# Nanobody recognition of a RelE/ParE family toxin

A surface rich in nonpolar side chains, with charged groups scattered among them, poses a double problem: a binder has to cover the greasy parts without stranding polar atoms away from water. Such a site, built from helices and a short strand, was presented by a type II toxin-antitoxin system RelE/ParE family toxin from Luteolibacter.

Target sequence: MGRGDADAGPMMQMLLHEGAIRDIRDIVEQLSEDSAKAVEQFYHQLDAAAEFVVRHPEVGHPSGRFRRWNFKKFPYHLLYEVFSGSGELWIMVVRHDRRRPSYGMKRRPPDPWLL

Starting nanobody sequence: EVQLVESGGGLVQPGGSLRLSCVGSGRNYVIKSTGWYRQAPGQEPEFLARIYGSGETDYADSVKGRFTISRDLAKSTVYLQMDYLKPEDTAVYYCNADILFQTPDAWGQGTQVTVSS

Backbone model:
């Protein structure tokens, strides 16, 4: 809780699609080979981006069925989907800005009955 | 919720060595860093060592040169190698994981280490 707990707004639940988990692991593994600083920057930017879209789910730009939000000064973005009725926001894809646009676009959240 | 399980604790003579393991159920979560702490009865928990996603490590001054944290990414396991053990190292040892988007950190149940003749 870096921001002070008194400022927490209504809580939208953030969830990670298993594909996004794999994306993050792969990116960190690749960045670890290049630079420890890059890994830390990636985590910082991912955390900031996710926090922002959870607090402001409408800010993402439409991208297929998902919304896209770019990291600040780092060449990655996340794609997410909002389910306002259940108060859930799913991070569906994390990818490099130059990755093919179709990457991850077929992902779906788990069936609610299986949750 | 991630579950962490420590193992490798036990009884060892002064000057001996022990290797602790921490295994996490990390397939559905991203662990950003894993650390080791210890707590003796009636004392505050003490930070020992941490390994980050980059592979960088951090150590408390009290254990530098004697303890080494490492990881095996293929086994999703973090280790604490403890050498030149002293009676004052007797404590319950806990692993801790800093998990992306989750608070509080995840903790294992602990493993007892006893250094005695």
């Amino acid at each position: 809780m870096g921001r002070g707990d008194a400022d927490a707004g209504p809580m939208m639940q953030m969830l990670l699609h298993e594909g996004a988990i794999r994306d993050i692991r792969d990116i960190v593994e690749q960045l670890s080979e290049d630079s420890a600083k890059a890994v830390e920057q990636f985590y910082h930017q991912l955390d900031a981006a996710a926090e922002f879209v959870v607090r402001h789910p409408e800010v993402g730009h439409p991208s297929g069925r998902f919304r896209r939000w770019n990291f600040k000064k780092f060449p990655y973005h996340l794609l997410y989907e909002v389910f306002s009725g259940s108060g859930e926001l799913w991070i569906m894809v994390v990818r490099h800005d130059r990755r093919r646009p179709s990457y991850g676009m077929k992902r779906r959240p788990p069936d609610p009955w299986l949750l | 919720e991630v579950q962490l399980v420590e193992s490798g604790g036990g009884l060892v003579q002064p000057g001996g060595s022990l290797r602790l393991s921490c295994v996490g159920s990390g397939r559905n979560y991203v662990i950003k860093s894993t650390g080791w702490y210890r707590q003796a009865p009636g004392q505050e928990p003490e930070f020992l060592a941490r390994i980050y996603g980059s592979g960088e490590t951090d150590y408390a001054d009290s254990v530098k040169g004697r303890f080494t944290i490492s990881r095996d990414l293929a086994k999703s396991t973090v280790y604490l190698q403890m050498d030149y053990l002293k009676p004052e190292d007797t404590a319950v040892y806990y692993c801790n994981a800093d998990i992306l988007f989750q608070t509080p950190d995840a903790w294992g149940q602990g493993t007892q280490v006893t250094v005695s003749s």

Every structure and binding outcome described here was computed, and none was measured. Residues are numbered sequentially along each chain, without an antibody numbering scheme.

The nanobody began with all three binding loops on the toxin. In CDR1, V30 lay against target I21 and I24, and K32 against Y43. In CDR2, S54 met target A36 and V39, and E56 met A36. In CDR3, L100 touched target L46, while F101 sat among M14, L16, L46, D47 and A50. Each step was built on the current lead, the best design up to that point, and compared with it.

## The CDR1 loop

The first step, V to G at position 30, was predicted to weaken binding. Valine had rested against target I21 and I24, and with glycine the complex could not be placed reliably. Losing a branched nonpolar side chain and loosening the backbone could each have contributed.

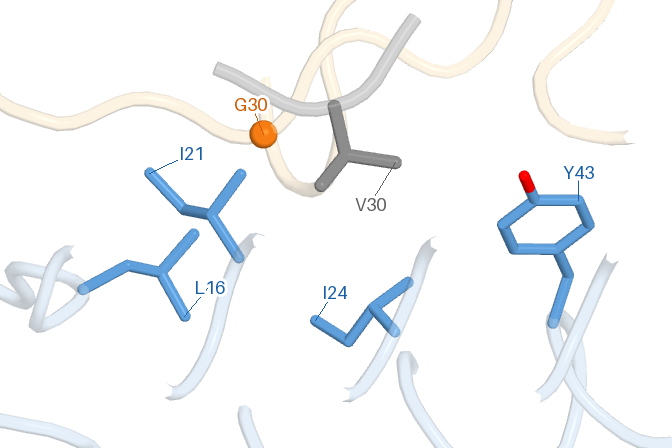
V to G at position 30 near target L16, I21, I24 and Y43, with the old side chain in gray, the new in orange and target residues in blue. Dashes in these pictures mark polar contacts in a single prediction; the discussion ignores those that don't recur across predictions.

The next step combined R to Q at position 27 with Y to L at position 29, and underperformed in silico. Binder R27 had no stable partner, and Y29 only grazed target I21. Such sparse contacts did not explain why the variant's placement became uncertain.

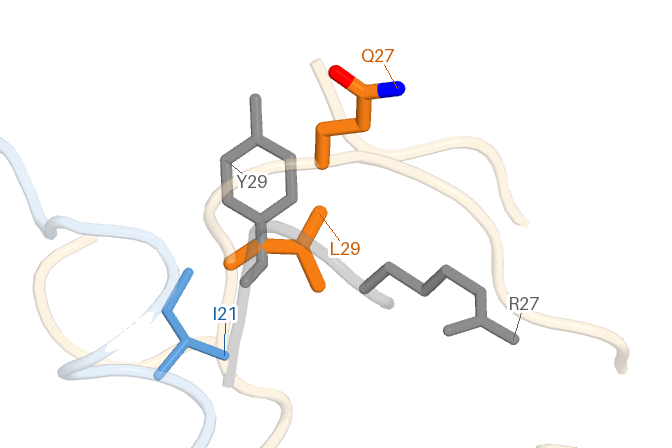
R to Q at position 27 and Y to L at position 29, with target I21, the variant laid onto the earlier design's pose.

Alone, R to Q at position 27 was predicted to be harmless. Neither side chain engaged the toxin steadily, which suggested that the preceding loss involved position 29 or the combination. The starting design remained the lead.

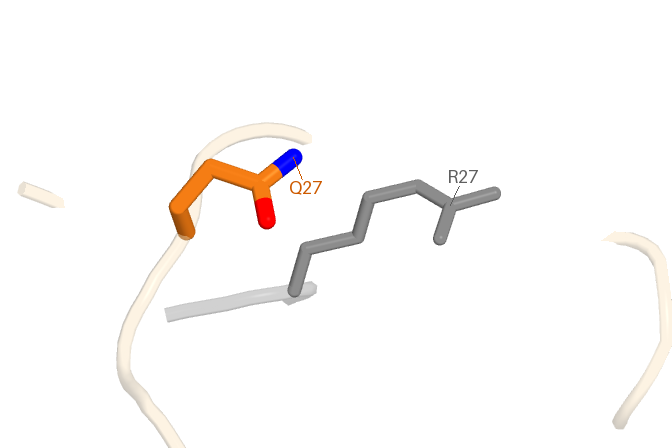
R to Q at position 27, the old binder laid onto the new pose, with no target residue close enough to draw.

With I to P at position 31, the nanobody was predicted to bind far more tightly, and this variant became the current lead. Proline merely brushed target Y43, as isoleucine had. The gains lay earlier in the loop: binder R27 settled against target L15, and N28 formed hydrogen bonds to the backbone of M14 and L16. Because its ring restricts backbone rotation, proline plausibly held CDR1 in a shape that reached this strand.

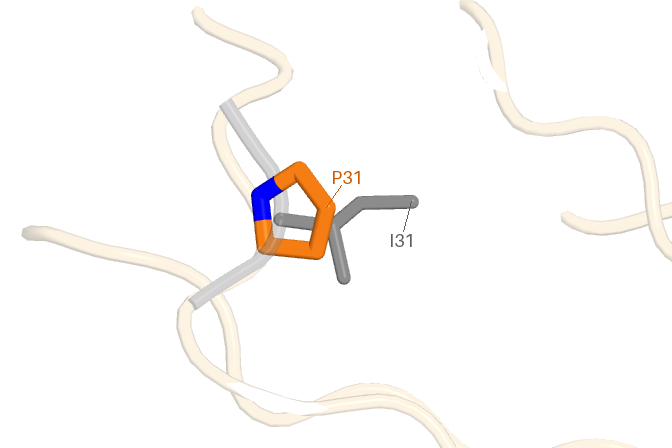
I to P at position 31, with no target residue close enough to draw.

## The helical face and neighboring strand

Pairing S to K at position 54 with L to K at position 100 was strongly disfavored by the calculation. In the lead, serine fitted against target A36 and V39, and leucine against Y43 and L46. The variant had no dependable binding geometry. Long, charged lysines probably suited these largely nonpolar patches poorly, although either could have caused the loss.

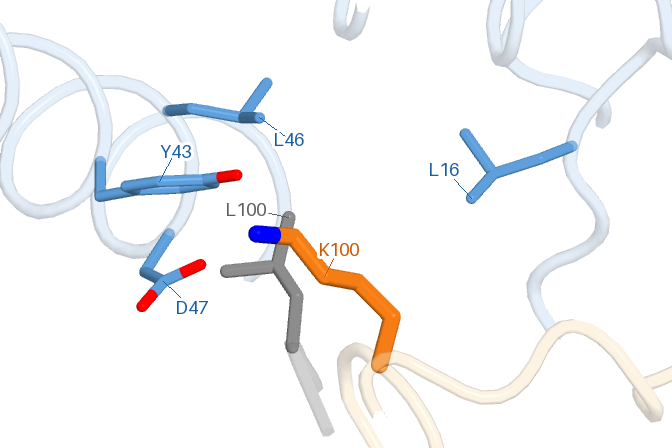
L to K at position 100, with target L16, Y43, L46 and D47.

N to L at position 28, together with P to I at position 31, was predicted to be very harmful. Leucine has no side-chain group for hydrogen bonding, and it left the strand to skim target E18 and I21. Binder R27 lost target L15, and L100 lost Y43. A new hydrogen bond from the binder's Y29 backbone to target R25 and a contact between F101 and target I91 evidently did not compensate. Since the proline was also removed, the loss could not be assigned to leucine alone.

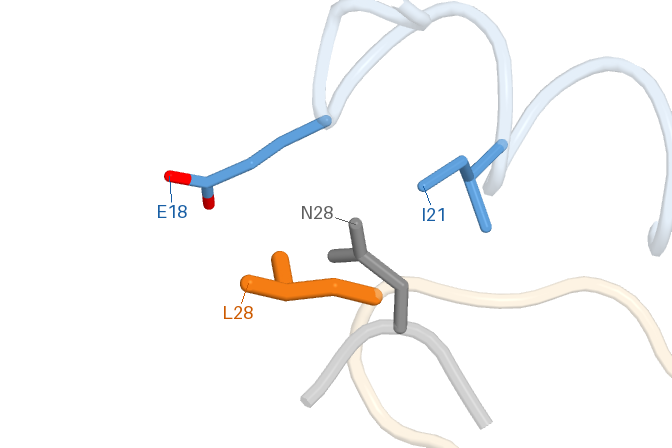
N to L at position 28, with target E18 and I21, the old binder laid onto the new pose.

K to P at position 32 was predicted to weaken binding greatly. Lysine had lain against target Y43, and without it no trustworthy arrangement emerged. Proline lacks both lysine's reach and a backbone NH, and beside binder P31 it may have bent the loop unsuitably.

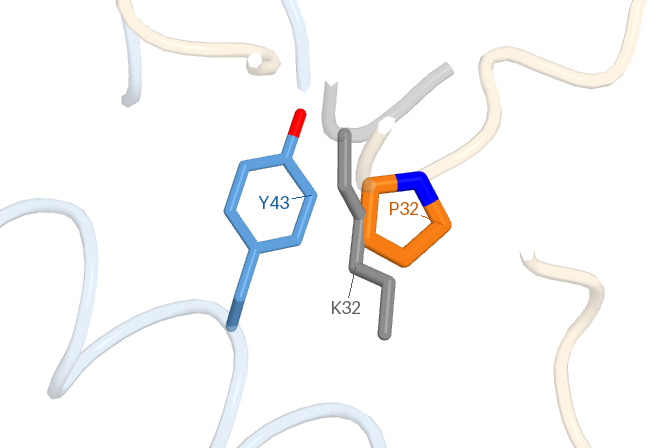
K to P at position 32, with target Y43.

## CDR3 and the interface rim

A step joining R to Q at position 27 and P to N at position 104 outperformed the current lead in silico, and both substitutions were carried forward. Glutamine kept arginine's contact with target L15, while neither residue at binder position 104 had a lasting partner. The contacts did not explain the gain. The substitution at position 27 had been neutral earlier, but in a loop lacking P31, so the credit remained undivided.

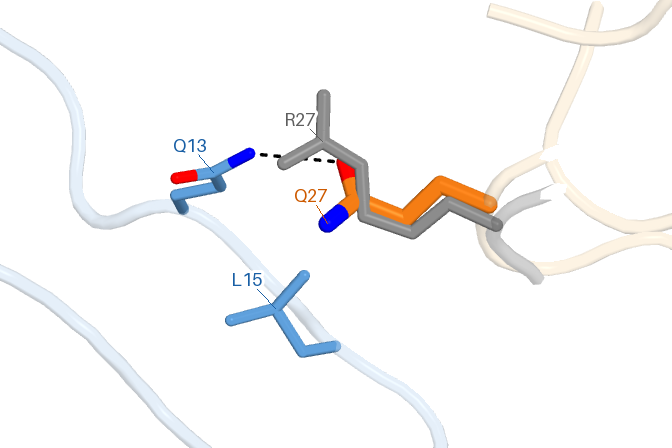
R to Q at position 27, with target Q13 and L15.

K to R at position 32 plus F to T at position 101 was predicted to bind more weakly. Arginine stayed against target Y43 and added a salt bridge to D47. Threonine kept target M14 and hydrogen-bonded through its backbone to D47, but gave up phenylalanine's packing with L16, L46, D47 and A50. The new polar contacts seemed a poor exchange for the ring, though neither substitution was tested alone.

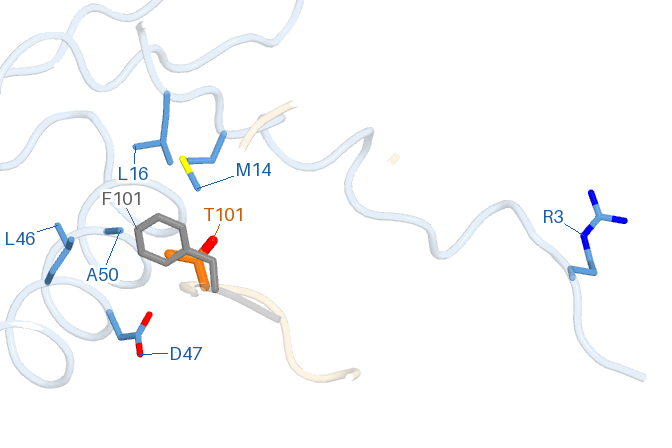
F to T at position 101, with target R3, M14, L16, L46, D47 and A50.

E to V at position 56 left predicted binding about the same and was not kept. Both side chains made only glancing contact with target A36, probably too little for charge or hydrophobicity to matter.

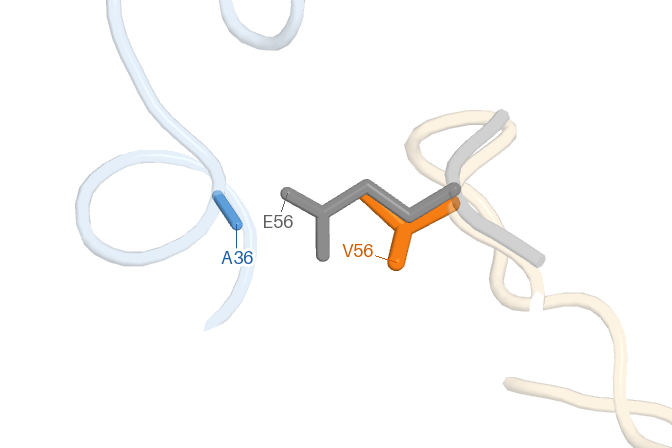
E to V at position 56, with target A36.

The calculation was indifferent to T to N at position 103. One small polar residue replaced another, neither held on to the toxin, and the lead retained threonine.

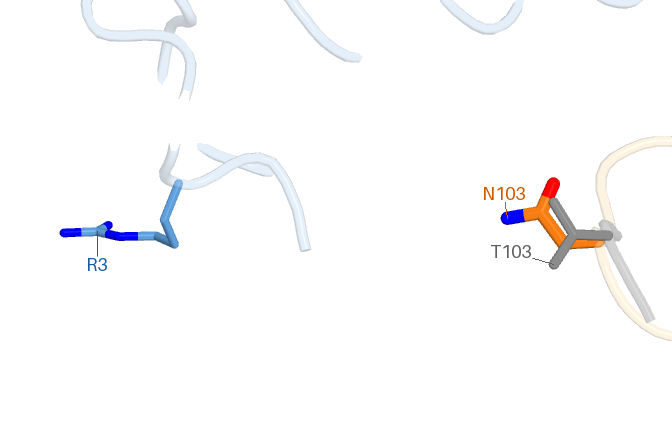
T to N at position 103, with target R3.

## CDR1 and CDR3 around the strand

Combining N to R at position 28 with K to R at position 32 underperformed by a wide margin in silico. Asparagine's hydrogen bonds to the backbone of target M14 and L16 vanished, and its replacement only brushed those residues. Binder R32 still lay against target Y43, this time without a salt bridge. The contacts pointed toward position 28, although the pair did not isolate it.

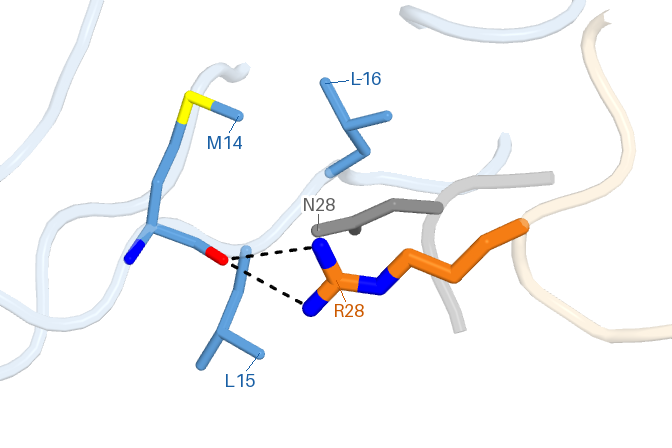
N to R at position 28, with target M14, L15 and L16.

N to Q at position 28 was also predicted to weaken binding sharply. Glutamine kept the hydrogen bond to the backbone of target M14 and the contact with L15, but lost both its bond and its packing with L16. Binder Q27 also slipped off target L15. Glutamine carries the same amide on a chain one methylene longer, so the strand apparently required precise reach as well as hydrogen-bonding ability.

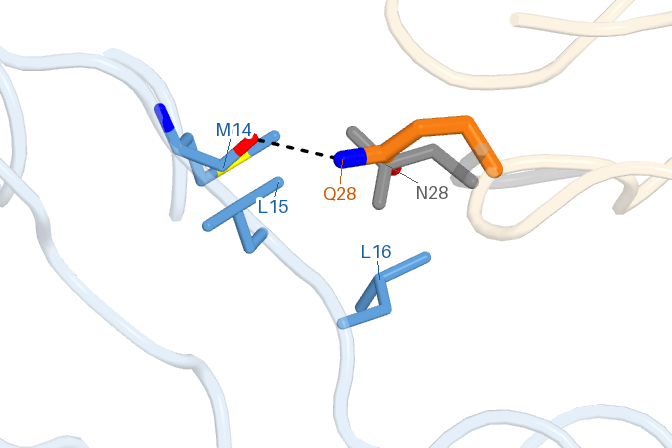
N to Q at position 28, with target M14, L15 and L16.

Q to R at position 27 with F to G at position 101 was disfavored by the calculation. The restored arginine still touched target L15. Glycine surrendered all of the ring's packing, leaving a backbone hydrogen bond to target D47, with which binder K32 now formed a salt bridge. As with threonine, these polar links appeared not to replace the ring, although the reversion at position 27 may have shared in the loss.

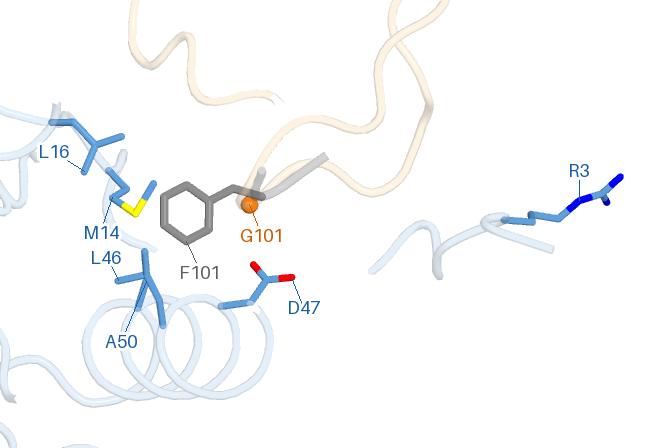
F to G at position 101, with target R3, M14, L16, L46, D47 and A50.

## The middle of CDR1

Y to L at position 29 was predicted to be harmless but brought no gain, so tyrosine stayed. Either residue only grazed target I21. The same substitution had been part of a disfavored pair in the starting design, so its effect may have depended on the surrounding loop.

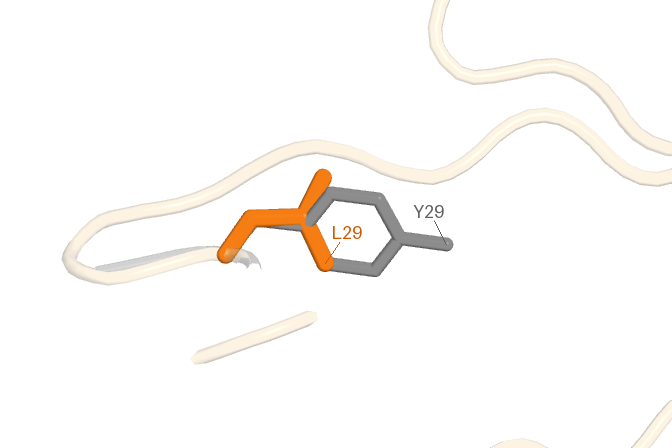
Y to L at position 29, with no target residue close enough to draw.

With P to K at position 31, the nanobody was predicted to bind far more weakly. Proline had scarcely touched target Y43, yet its replacement left the whole complex poorly defined. Both isoleucine and lysine thus fell well short of proline, consistent with a role in shaping the loop.

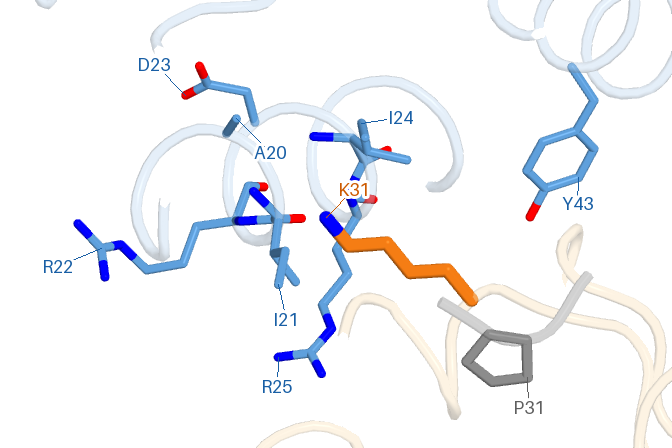
P to K at position 31, with target A20, I21, R22, D23, I24, R25 and Y43, the variant laid onto the earlier design's pose.

## The whole interface

The best design carried R to Q at position 27, I to P at position 31 and P to N at position 104. It was predicted to bind far more tightly than the starting nanobody, with moderate confidence in the modelled interface.

Final nanobody sequence: EVQLVESGGGLVQPGGSLRLSCVGSGQNYVPKSTGWYRQAPGQEPEFLARIYGSGETDYADSVKGRFTISRDLAKSTVYLQMDYLKPEDTAVYYCNADILFQTNDAWGQGTQVTVSS

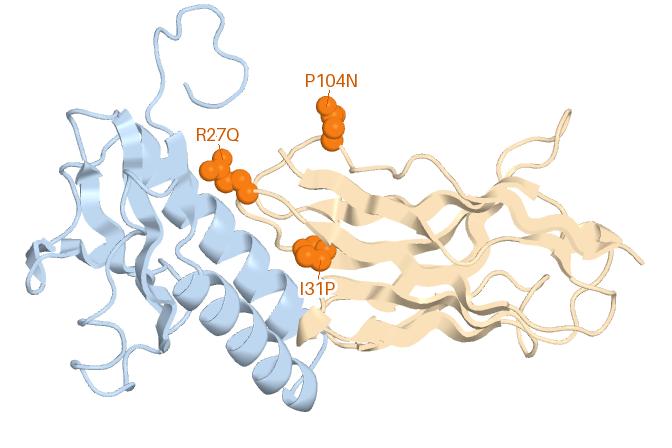
The final complex, with the target in pale blue, the binder in pale orange and side chains that differ from the start as orange spheres.

The predictions favored a binder that joined backbone recognition of the toxin's strand to nonpolar packing on its helices. The clearest preferences were for proline at position 31, apparently to shape CDR1, and asparagine at position 28, whose short amide side chain suited the backbone of target M14 and L16. They also favored a nonpolar side chain at position 30 against target I21, and lysine over proline at position 32 against Y43.

Evidence from paired substitutions supported a large aromatic residue at position 101 among target M14, L16, L46, D47 and A50, leucine at position 100 against L46, and a small residue at position 54 against A36 and V39. Binder Q27 and N104 were favored together, while positions 29, 56 and 103 tolerated the substitutions tried in the improved lead. The calculations argued against lengthening N28, replacing P31, placing glycine at position 30 or proline at 32, putting lysines on the nonpolar patches, and trading the ring of F101 for polar contacts with target D47.